Side-chain choices in a minibinder for ubiquitin-conjugating enzyme E2 U

The target is ubiquitin-conjugating enzyme E2 U: MYSRAYILLKREFQELKNNNYEGITAFPISEDMMQWDVDIEGLQNTIWHGAVFQLRINFTAEYNFVPPVVKFRTIPFHPNVDPHSGKPCIDFLDSPHKWNRSYTLSSILLTLQVMLSNPVLENPVNLEAAHILMKDETLYRLIILRLFHRPLPCKK

The starting minibinder is: MSREELYRRREENREALEAYARGLRRLRRIGLAYLRRLREAGGGDVEAILALYKRELLELIALPP

Predicted complex (target, then binder):
């Protein structure tokens, strides 16, 4: 007998495979479908393109009534990612009253991908990243590109 | 895509991820030194401490890959 969460995650895995979202790769690593390895590449035409971030996502049997726990294993230097834990600060992941049962694994992953190039500077969890970005956006961009040993985004 | 293909891609990117981790450690060290200097100065020399912080960040960027 399979749990509700298991059945949903099986369906959501098939949805990911069918849609083949660019820059997103996700696979369950446990038999119960509760633990996932994910790779997210930043969006095209951003300084994050070419940078691939490894994440771990942990679901519980209460999914999709509660959100999963998301952690970057490759922690981006980013205003909205906790620099010690790798947890992204996204309201529907952090605040149970903002989680909606219509959210899916693919919507979470796409939101994380978009978040990289769309930082929220109000109440950032990484104050150093936010400070640099607010004071000198060019310096922030150069730091990101340097950390990944990538040239500036191509204007082709 | 298979799970094996995911881990093969991760191995192909291993050197870049290790360099990223080294850069993050260097960046964190610069940030901690900045915060320590601010604490030790007790509100004085903020502009000089900030200038040193920016200089260290620029030196980080100037290092070759």
């Amino acid at each position: 007998m399979y749990s509700r969460a298991y059945i949903l995650l099986k369906r959501e895995f098939q949805e990911l495979k069918n849609n083949n979202y660019e820059g997103i790769t996700a696979f369950p690593i446990s038999e119960d479908m509760m633990q996932w390895d994910v790779d997210i590449e930043g969006l095209q035409n951003t300084i994050w393109h070419g940078a691939v971030f490894q994440l771990r996502i942990n679901f519980t049997a209460e999914y999709n009534f509660v959100p999963p726990v998301v952690k970057f294993r490759t922690i981006p230097f980013h205003p909205n990612v906790d620099p010690h834990s790798g947890k992204p600060c996204i309201d529907f992941l952090d605040s149970p009253h903002k989680w909606n049962r219509s959210y899916t694994l693919s919507s979470i992953l796409l939101t994380l991908q978009v978040m990289l190039s769309n930082p929220v500077l109000e109440n950032p969890v990484n104050l150093e990243a936010a400070h640099i970005l607010m004071k000198d956006e060019t310096l922030y961009r150069l730091i990101i590109l340097r950390l990944f040993h990538r040239p500036l985004p191509c204007k082709k | 895509m298979s799970r094996e293909e995911l881990y093969r891609r991760r191995e192909e990117n291993r050197e870049a991820l290790e360099a990223y981790a080294r850069g993050l450690r260097r960046l964190r060290r610069i940030g901690l030194a900045y915060l320590r200097r601010l604490r030790e100065a007790g509100g004085g020399d903020v502009e000089a401490i900030l200038a040193l912080y920016k200089r260290e960040l620029l030196e980080l960027i100037a290092l070759p890959p």

Every structure and every verdict on binding here comes from a prediction, and none from a measurement.

The first candidate changes L to M at position 27, in the binder's first helix, and in the prediction it looks like a far worse binder than the start. Methionine keeps leucine's contact with target F77 and also reaches I143 and L147, while binder Y53 loses its hydrogen bond to target E128. These contacts do not readily explain so large a drop. The starting sequence remains the working design.

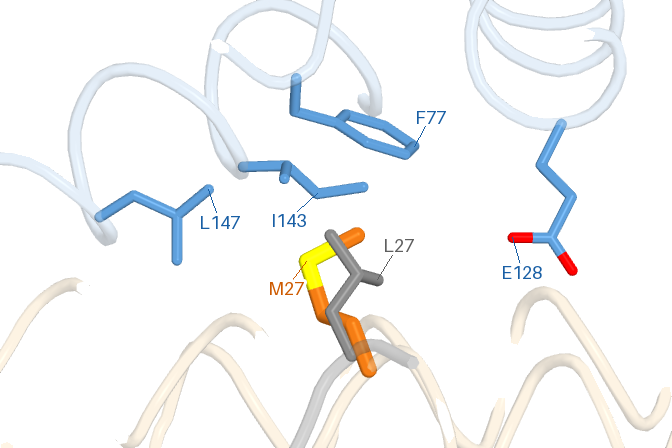
L to M at position 27, with the old side chain in gray, the new one in orange, and target F77, E128, I143 and L147 in blue. Each close-up shows one of several predicted models, with close polar atoms joined by dashes; the text goes by what most predictions agree on, which may be fewer bonds.

The model says that R to L at position 3, together with G to Y at position 31, greatly strengthens the interface. Binder R3 lies against target F27, and leucine covers both F27 and I29, a sensible match for a nonpolar patch. Further along the same helix, glycine hardly reaches target E128, whereas tyrosine rests against it. Binder Y34 gains a hydrogen bond to target H131, although binder R28 and Y53 lose theirs to target H84 and E128. The credit cannot be split, and both mutations enter the working design.

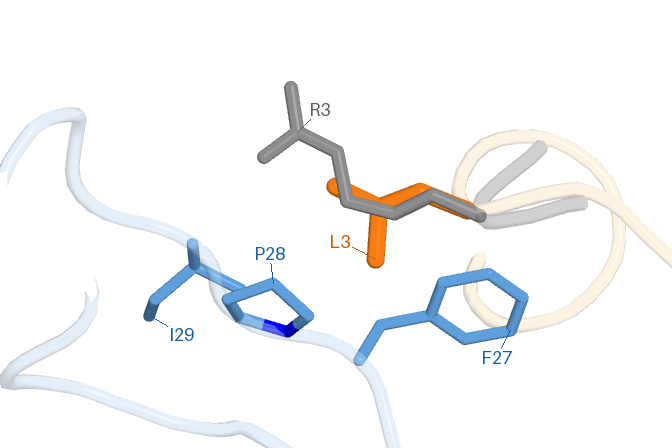
R to L at position 3, beside target F27, P28 and I29.

With L to E at position 27 and Y to I at position 31, predicted recognition of the target is far poorer than in the working design, and the binder cannot be placed reliably. Binder L27 sits among target F77, I143 and L147, where burying a carboxylate would probably be costly. Removing the ring that meets target E128 may also contribute. Neither mutation is kept.

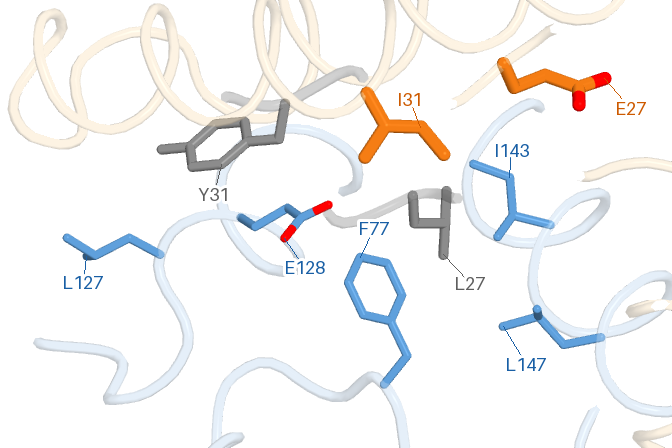
L to E at position 27 and Y to I at position 31, overlaid on the earlier pose with target F77, E128, I143 and L147.

The binder is next altered by M to H at position 1 and L to W at position 24, and its modelled grip loosens sharply. In the working design, binder M1 touches target T25 and binder L24 touches target F77. The candidate has no trustworthy pose to compare. Tryptophan may be too bulky beside F77, but the histidine cannot be ruled out, and both are dropped.

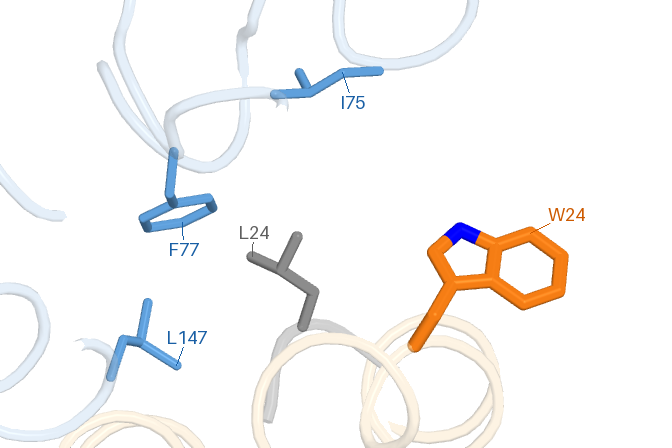
L to W at position 24, overlaid on the earlier pose with target I75, F77 and L147.

The candidate with L to Q at position 63 looks, by prediction, like neither a better nor a worse binder. This residue in the binder's tail hydrogen-bonds to target R146 through its backbone, which glutamine does too, so the side chain probably matters little. L63 stays.

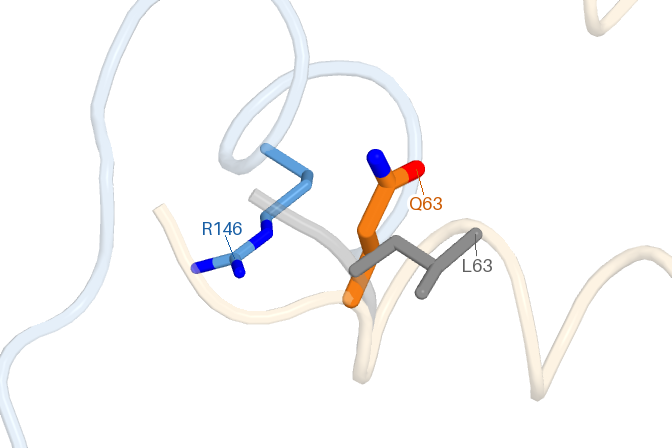
L to Q at position 63, beside target R146.

According to the model, R to D at position 28 plus I to W at position 61 severely weakens the interface, leaving no dependable pose. Binder R28 only grazes target E128, while binder I61, in the second helix, nestles against target L142 and I143. Aspartate could repel the glutamate, tryptophan could crowd the target helix, or both. The pair is set aside.

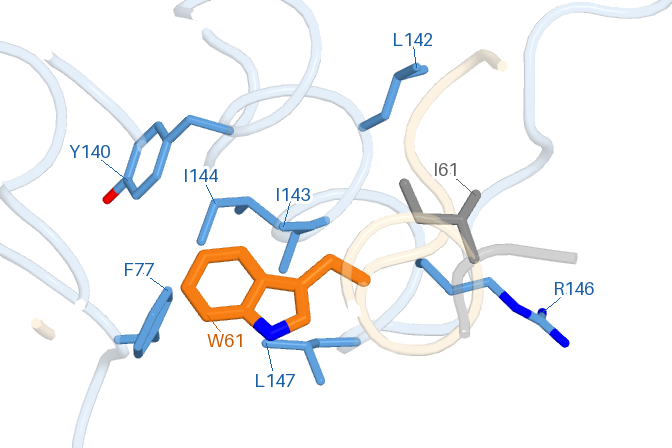
I to W at position 61, overlaid on the earlier pose with target L142, I143, R146 and L147.

With L to M at position 57, computed recognition is poorer than in the working design. Leucine spans target I132, L139 and I143, and methionine lets go of I132. New contacts elsewhere do not make up the difference. The branched side chain seems to fit this hydrophobic patch better, and L57 is retained.

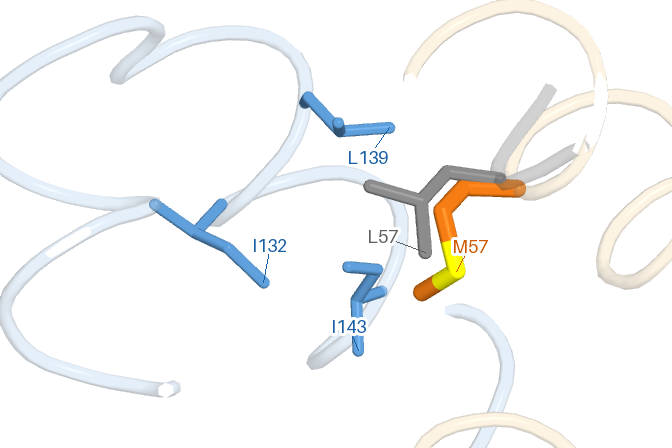
L to M at position 57, among target I132, L139 and I143.

Changing Y to E at position 7 greatly loosens the binder's predicted grip. Tyrosine lies against target D37 and hydrogen-bonds to it, whereas glutamate finds no lasting partner. Swapping a hydrogen-bond donor for a negative charge beside an aspartate probably pushes this end of the helix away. Consistent with that, binder M1 and L3 lose contact with target T25 and F27, respectively. Y7 stays.

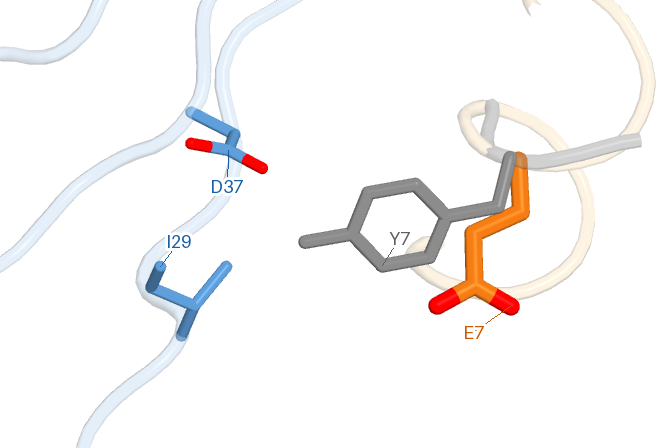
Y to E at position 7, near target I29 and D37.

The candidate with I to V at position 61 is predicted to bind about as well as the working design. Valine still meets target L142 and I143 and adds L152, though the backbone hydrogen bond to target R146 disappears. A smaller branched residue appears sufficient, but with no gain, I61 remains.

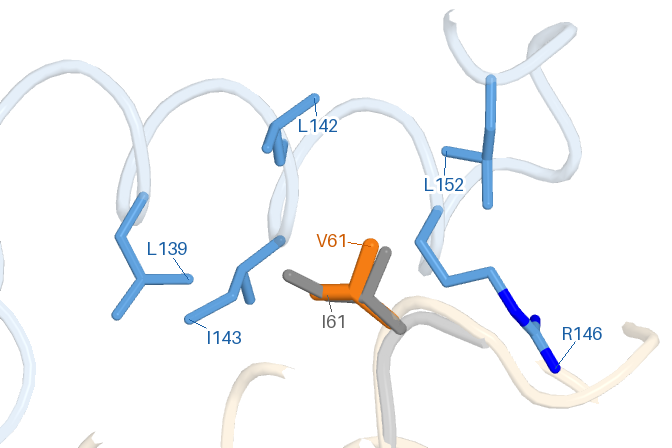
I to V at position 61, with target L142, I143, R146 and L152.

The model says that L to Y at position 17 with G to L at position 23 weakens the interface a great deal. Both positions go from marginal contact to real packing, the tyrosine against target T74 and the leucine against target L147. However, binder Y7 loses its hold on target D37, and binder L3 leaves target I29. The added bulk may shift the helix away from more valuable contacts. Neither mutation is carried forward.

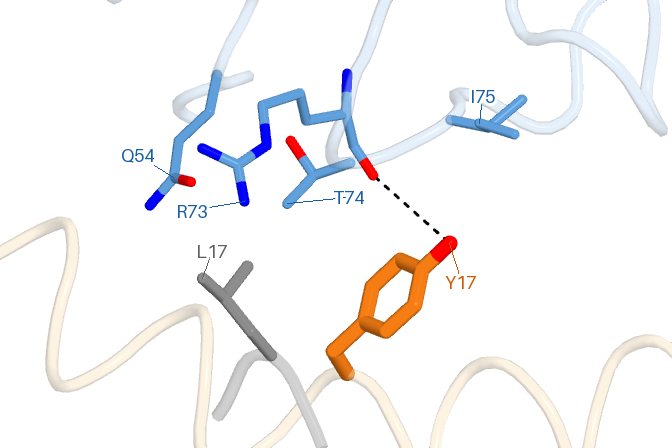
L to Y at position 17, near target Q54, R73, T74 and I75.

With L to F at position 60, predicted recognition improves over the working design. Leucine only brushes target R146, while phenylalanine lies against it, plausibly because a flat aromatic ring pairs well with arginine. Position 60 also gains a backbone hydrogen bond to R146 as binder I61 loses its own, and binder L24 picks up target L147. F60 joins the working design.

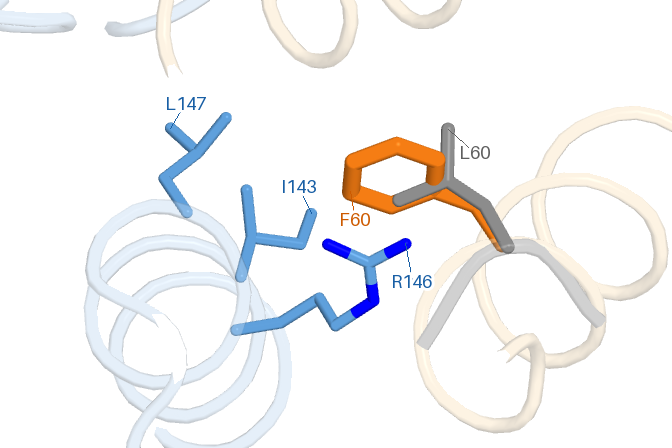
L to F at position 60, with target I143, R146 and L147.

The binder is then altered by R to I at position 9 and R to M at position 10, and its computed grip becomes far looser. Binder R9 hydrogen-bonds to target T25 and forms a salt bridge with D39. Binder R10 pairs with target D37 and D39 and hydrogen-bonds to the backbone of V38. Neither nonpolar replacement keeps a stable contact, which suggests that this acidic strand needs positive charge opposite it, though the individual shares are unknown. Both arginines stay.

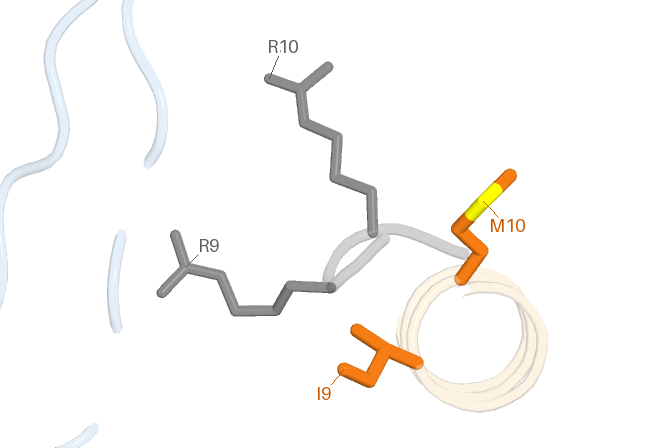
R to I at position 9 and R to M at position 10, with the old binder overlaid on the new pose and no target residue near enough to draw.

The candidate with L to A at position 24 and Y to H at position 34 looks like a much worse binder to the model, which cannot settle on a placement. Alanine is probably too short to replace leucine against target F77 and L147, and histidine may not reproduce tyrosine's packing and hydrogen bond with target H131. Either could be responsible, and the working design is unchanged.

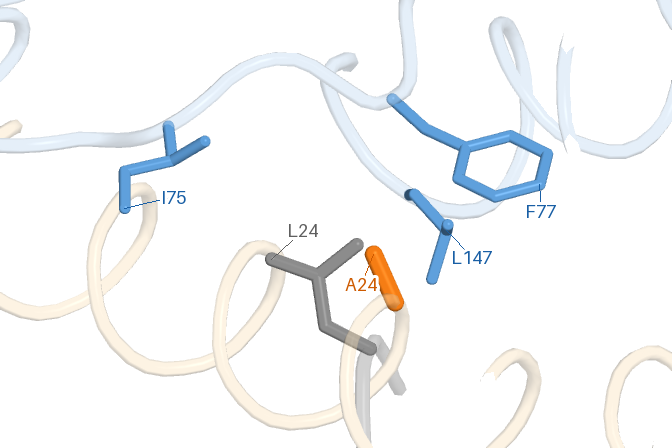
L to A at position 24, beside target I75, F77 and L147.

In the model, L to W at position 50 strengthens the interface. Leucine makes only a glancing contact with target H131. The larger indole reaches target K135 and L139, probably covering the nonpolar part of the lysine and extending the hydrophobic contact along the binder's second helix. Binder K54 also settles against target L139, while binder R9 loses its salt bridge to target D39. W50 is carried forward.

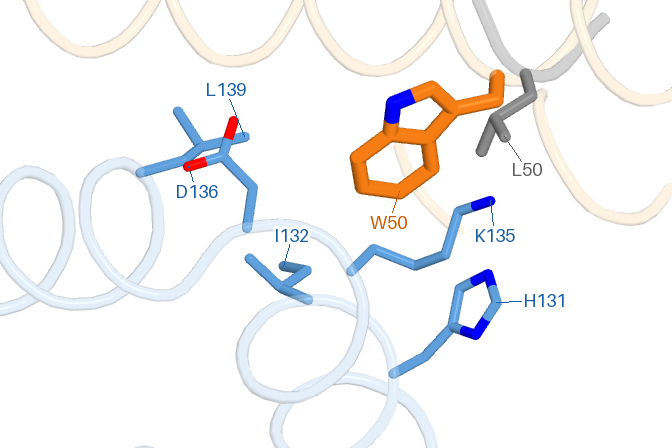
L to W at position 50, with target H131, K135, D136 and L139.

With F to Y at position 60, expected recognition is about equal to that of the working design. Tyrosine still lies against target R146 but lacks the backbone hydrogen bond, which suggests that the ring is what counts here. F60 stays.

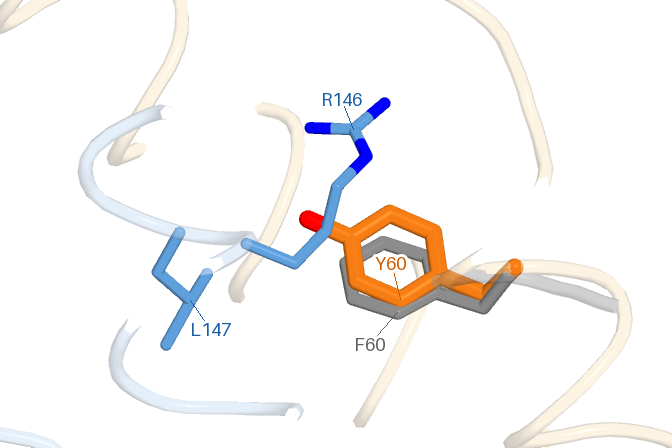
F to Y at position 60, beside target R146 and L147.

Changing L to R at position 27 loosens the predicted grip. Arginine still touches target F77 and forms a salt bridge with E128, but it gives up target I143 and L147, and binder L57 comes off target I132. The new charge pair apparently does not repay the lost hydrophobic packing, so L27 is kept.

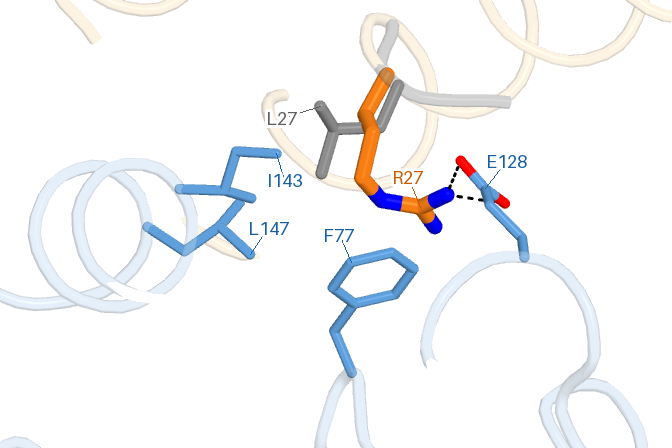
L to R at position 27, with target F77, E128, I143 and L147.

The candidate with L to F at position 6 looks neither better nor worse in the prediction. Phenylalanine keeps leucine's contacts with target T25, F27 and D39 and adds D37 and V38. Binder R9 regains its salt bridge, but binder L3 loses target I29, so the changes may cancel. L6 remains.

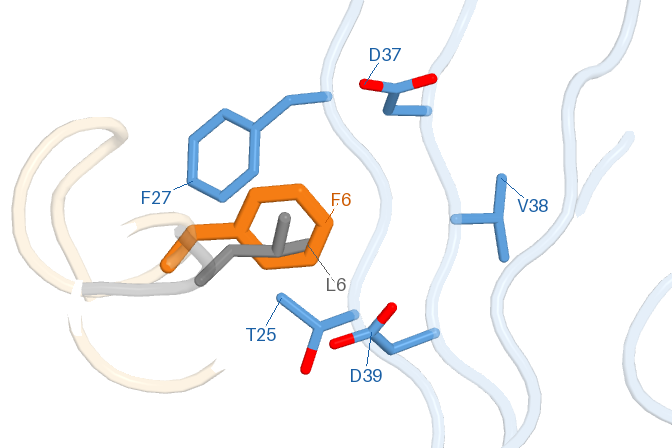
L to F at position 6, with target T25, F27, D37, V38 and D39.

The model says that Y to F at position 31 with L to F at position 57 weakens the interface. Binder F31 keeps target E128 and adds H131 and I132, while binder F57 meets the same target residues as leucine. Around them, binder L27, Y53 and K54 lose target L147, I132 and L139, respectively, although binder E47 gains a salt bridge to target K135. A bulkier residue at 57 may displace its neighbours, but the missing hydroxyl at 31 could matter too. Neither is adopted.

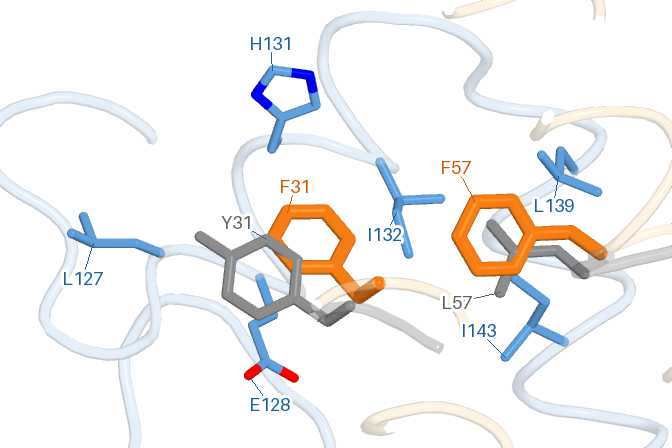
Y to F at position 31 and L to F at position 57, with target E128, H131, I132, L139 and I143.

The best design overall carries L3, Y31, W50 and F60, and is predicted to bind far better than the start, with a confidently modelled interface.

Its sequence is: MSLEELYRRREENREALEAYARGLRRLRRIYLAYLRRLREAGGGDVEAIWALYKRELLEFIALPP

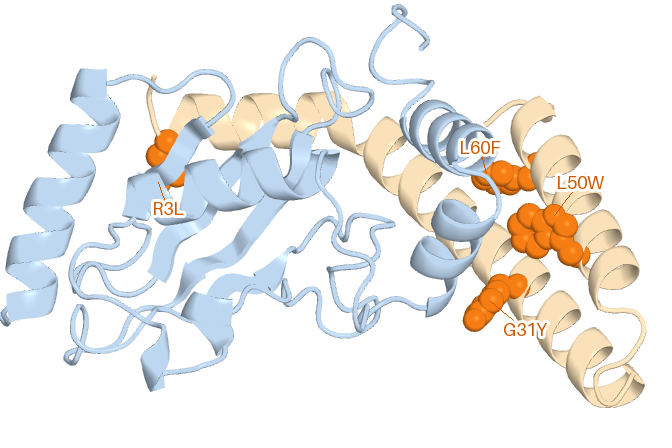
The whole final complex, with the target in pale blue, the binder in pale orange and the side chains that differ from the start as orange spheres.

Against the target's strands, the predictions favor a mix of polar and nonpolar residues. Binder Y7 and R10 supply hydrogen bonds and positive charge opposite target D37 and D39, while leucine at 3 and leucine or phenylalanine at 6 cover the area around target F27. In the middle, they favor leucines at binder positions 24, 27 and 57 and isoleucine or valine at 61, facing the hydrophobic surface of target F77, I132, L139, L142, I143 and L147. Binder Y20 hydrogen-bonds to the target backbone at I75 and F77, though no candidate tests it.

Around that center, the predictions favor aromatic rings: tryptophan at 50 against target K135 and L139, and phenylalanine or tyrosine at 60 against target R146. Tyrosine at 31 and leucine at 3 are supported as a pair. The predictions argue against an acid at 7, removing both arginines at 9 and 10, and replacing the central leucines, even with methionine. They also caution against adding bulk simply to touch more of the target, since a side chain can gain contacts while the predicted interface as a whole gets worse.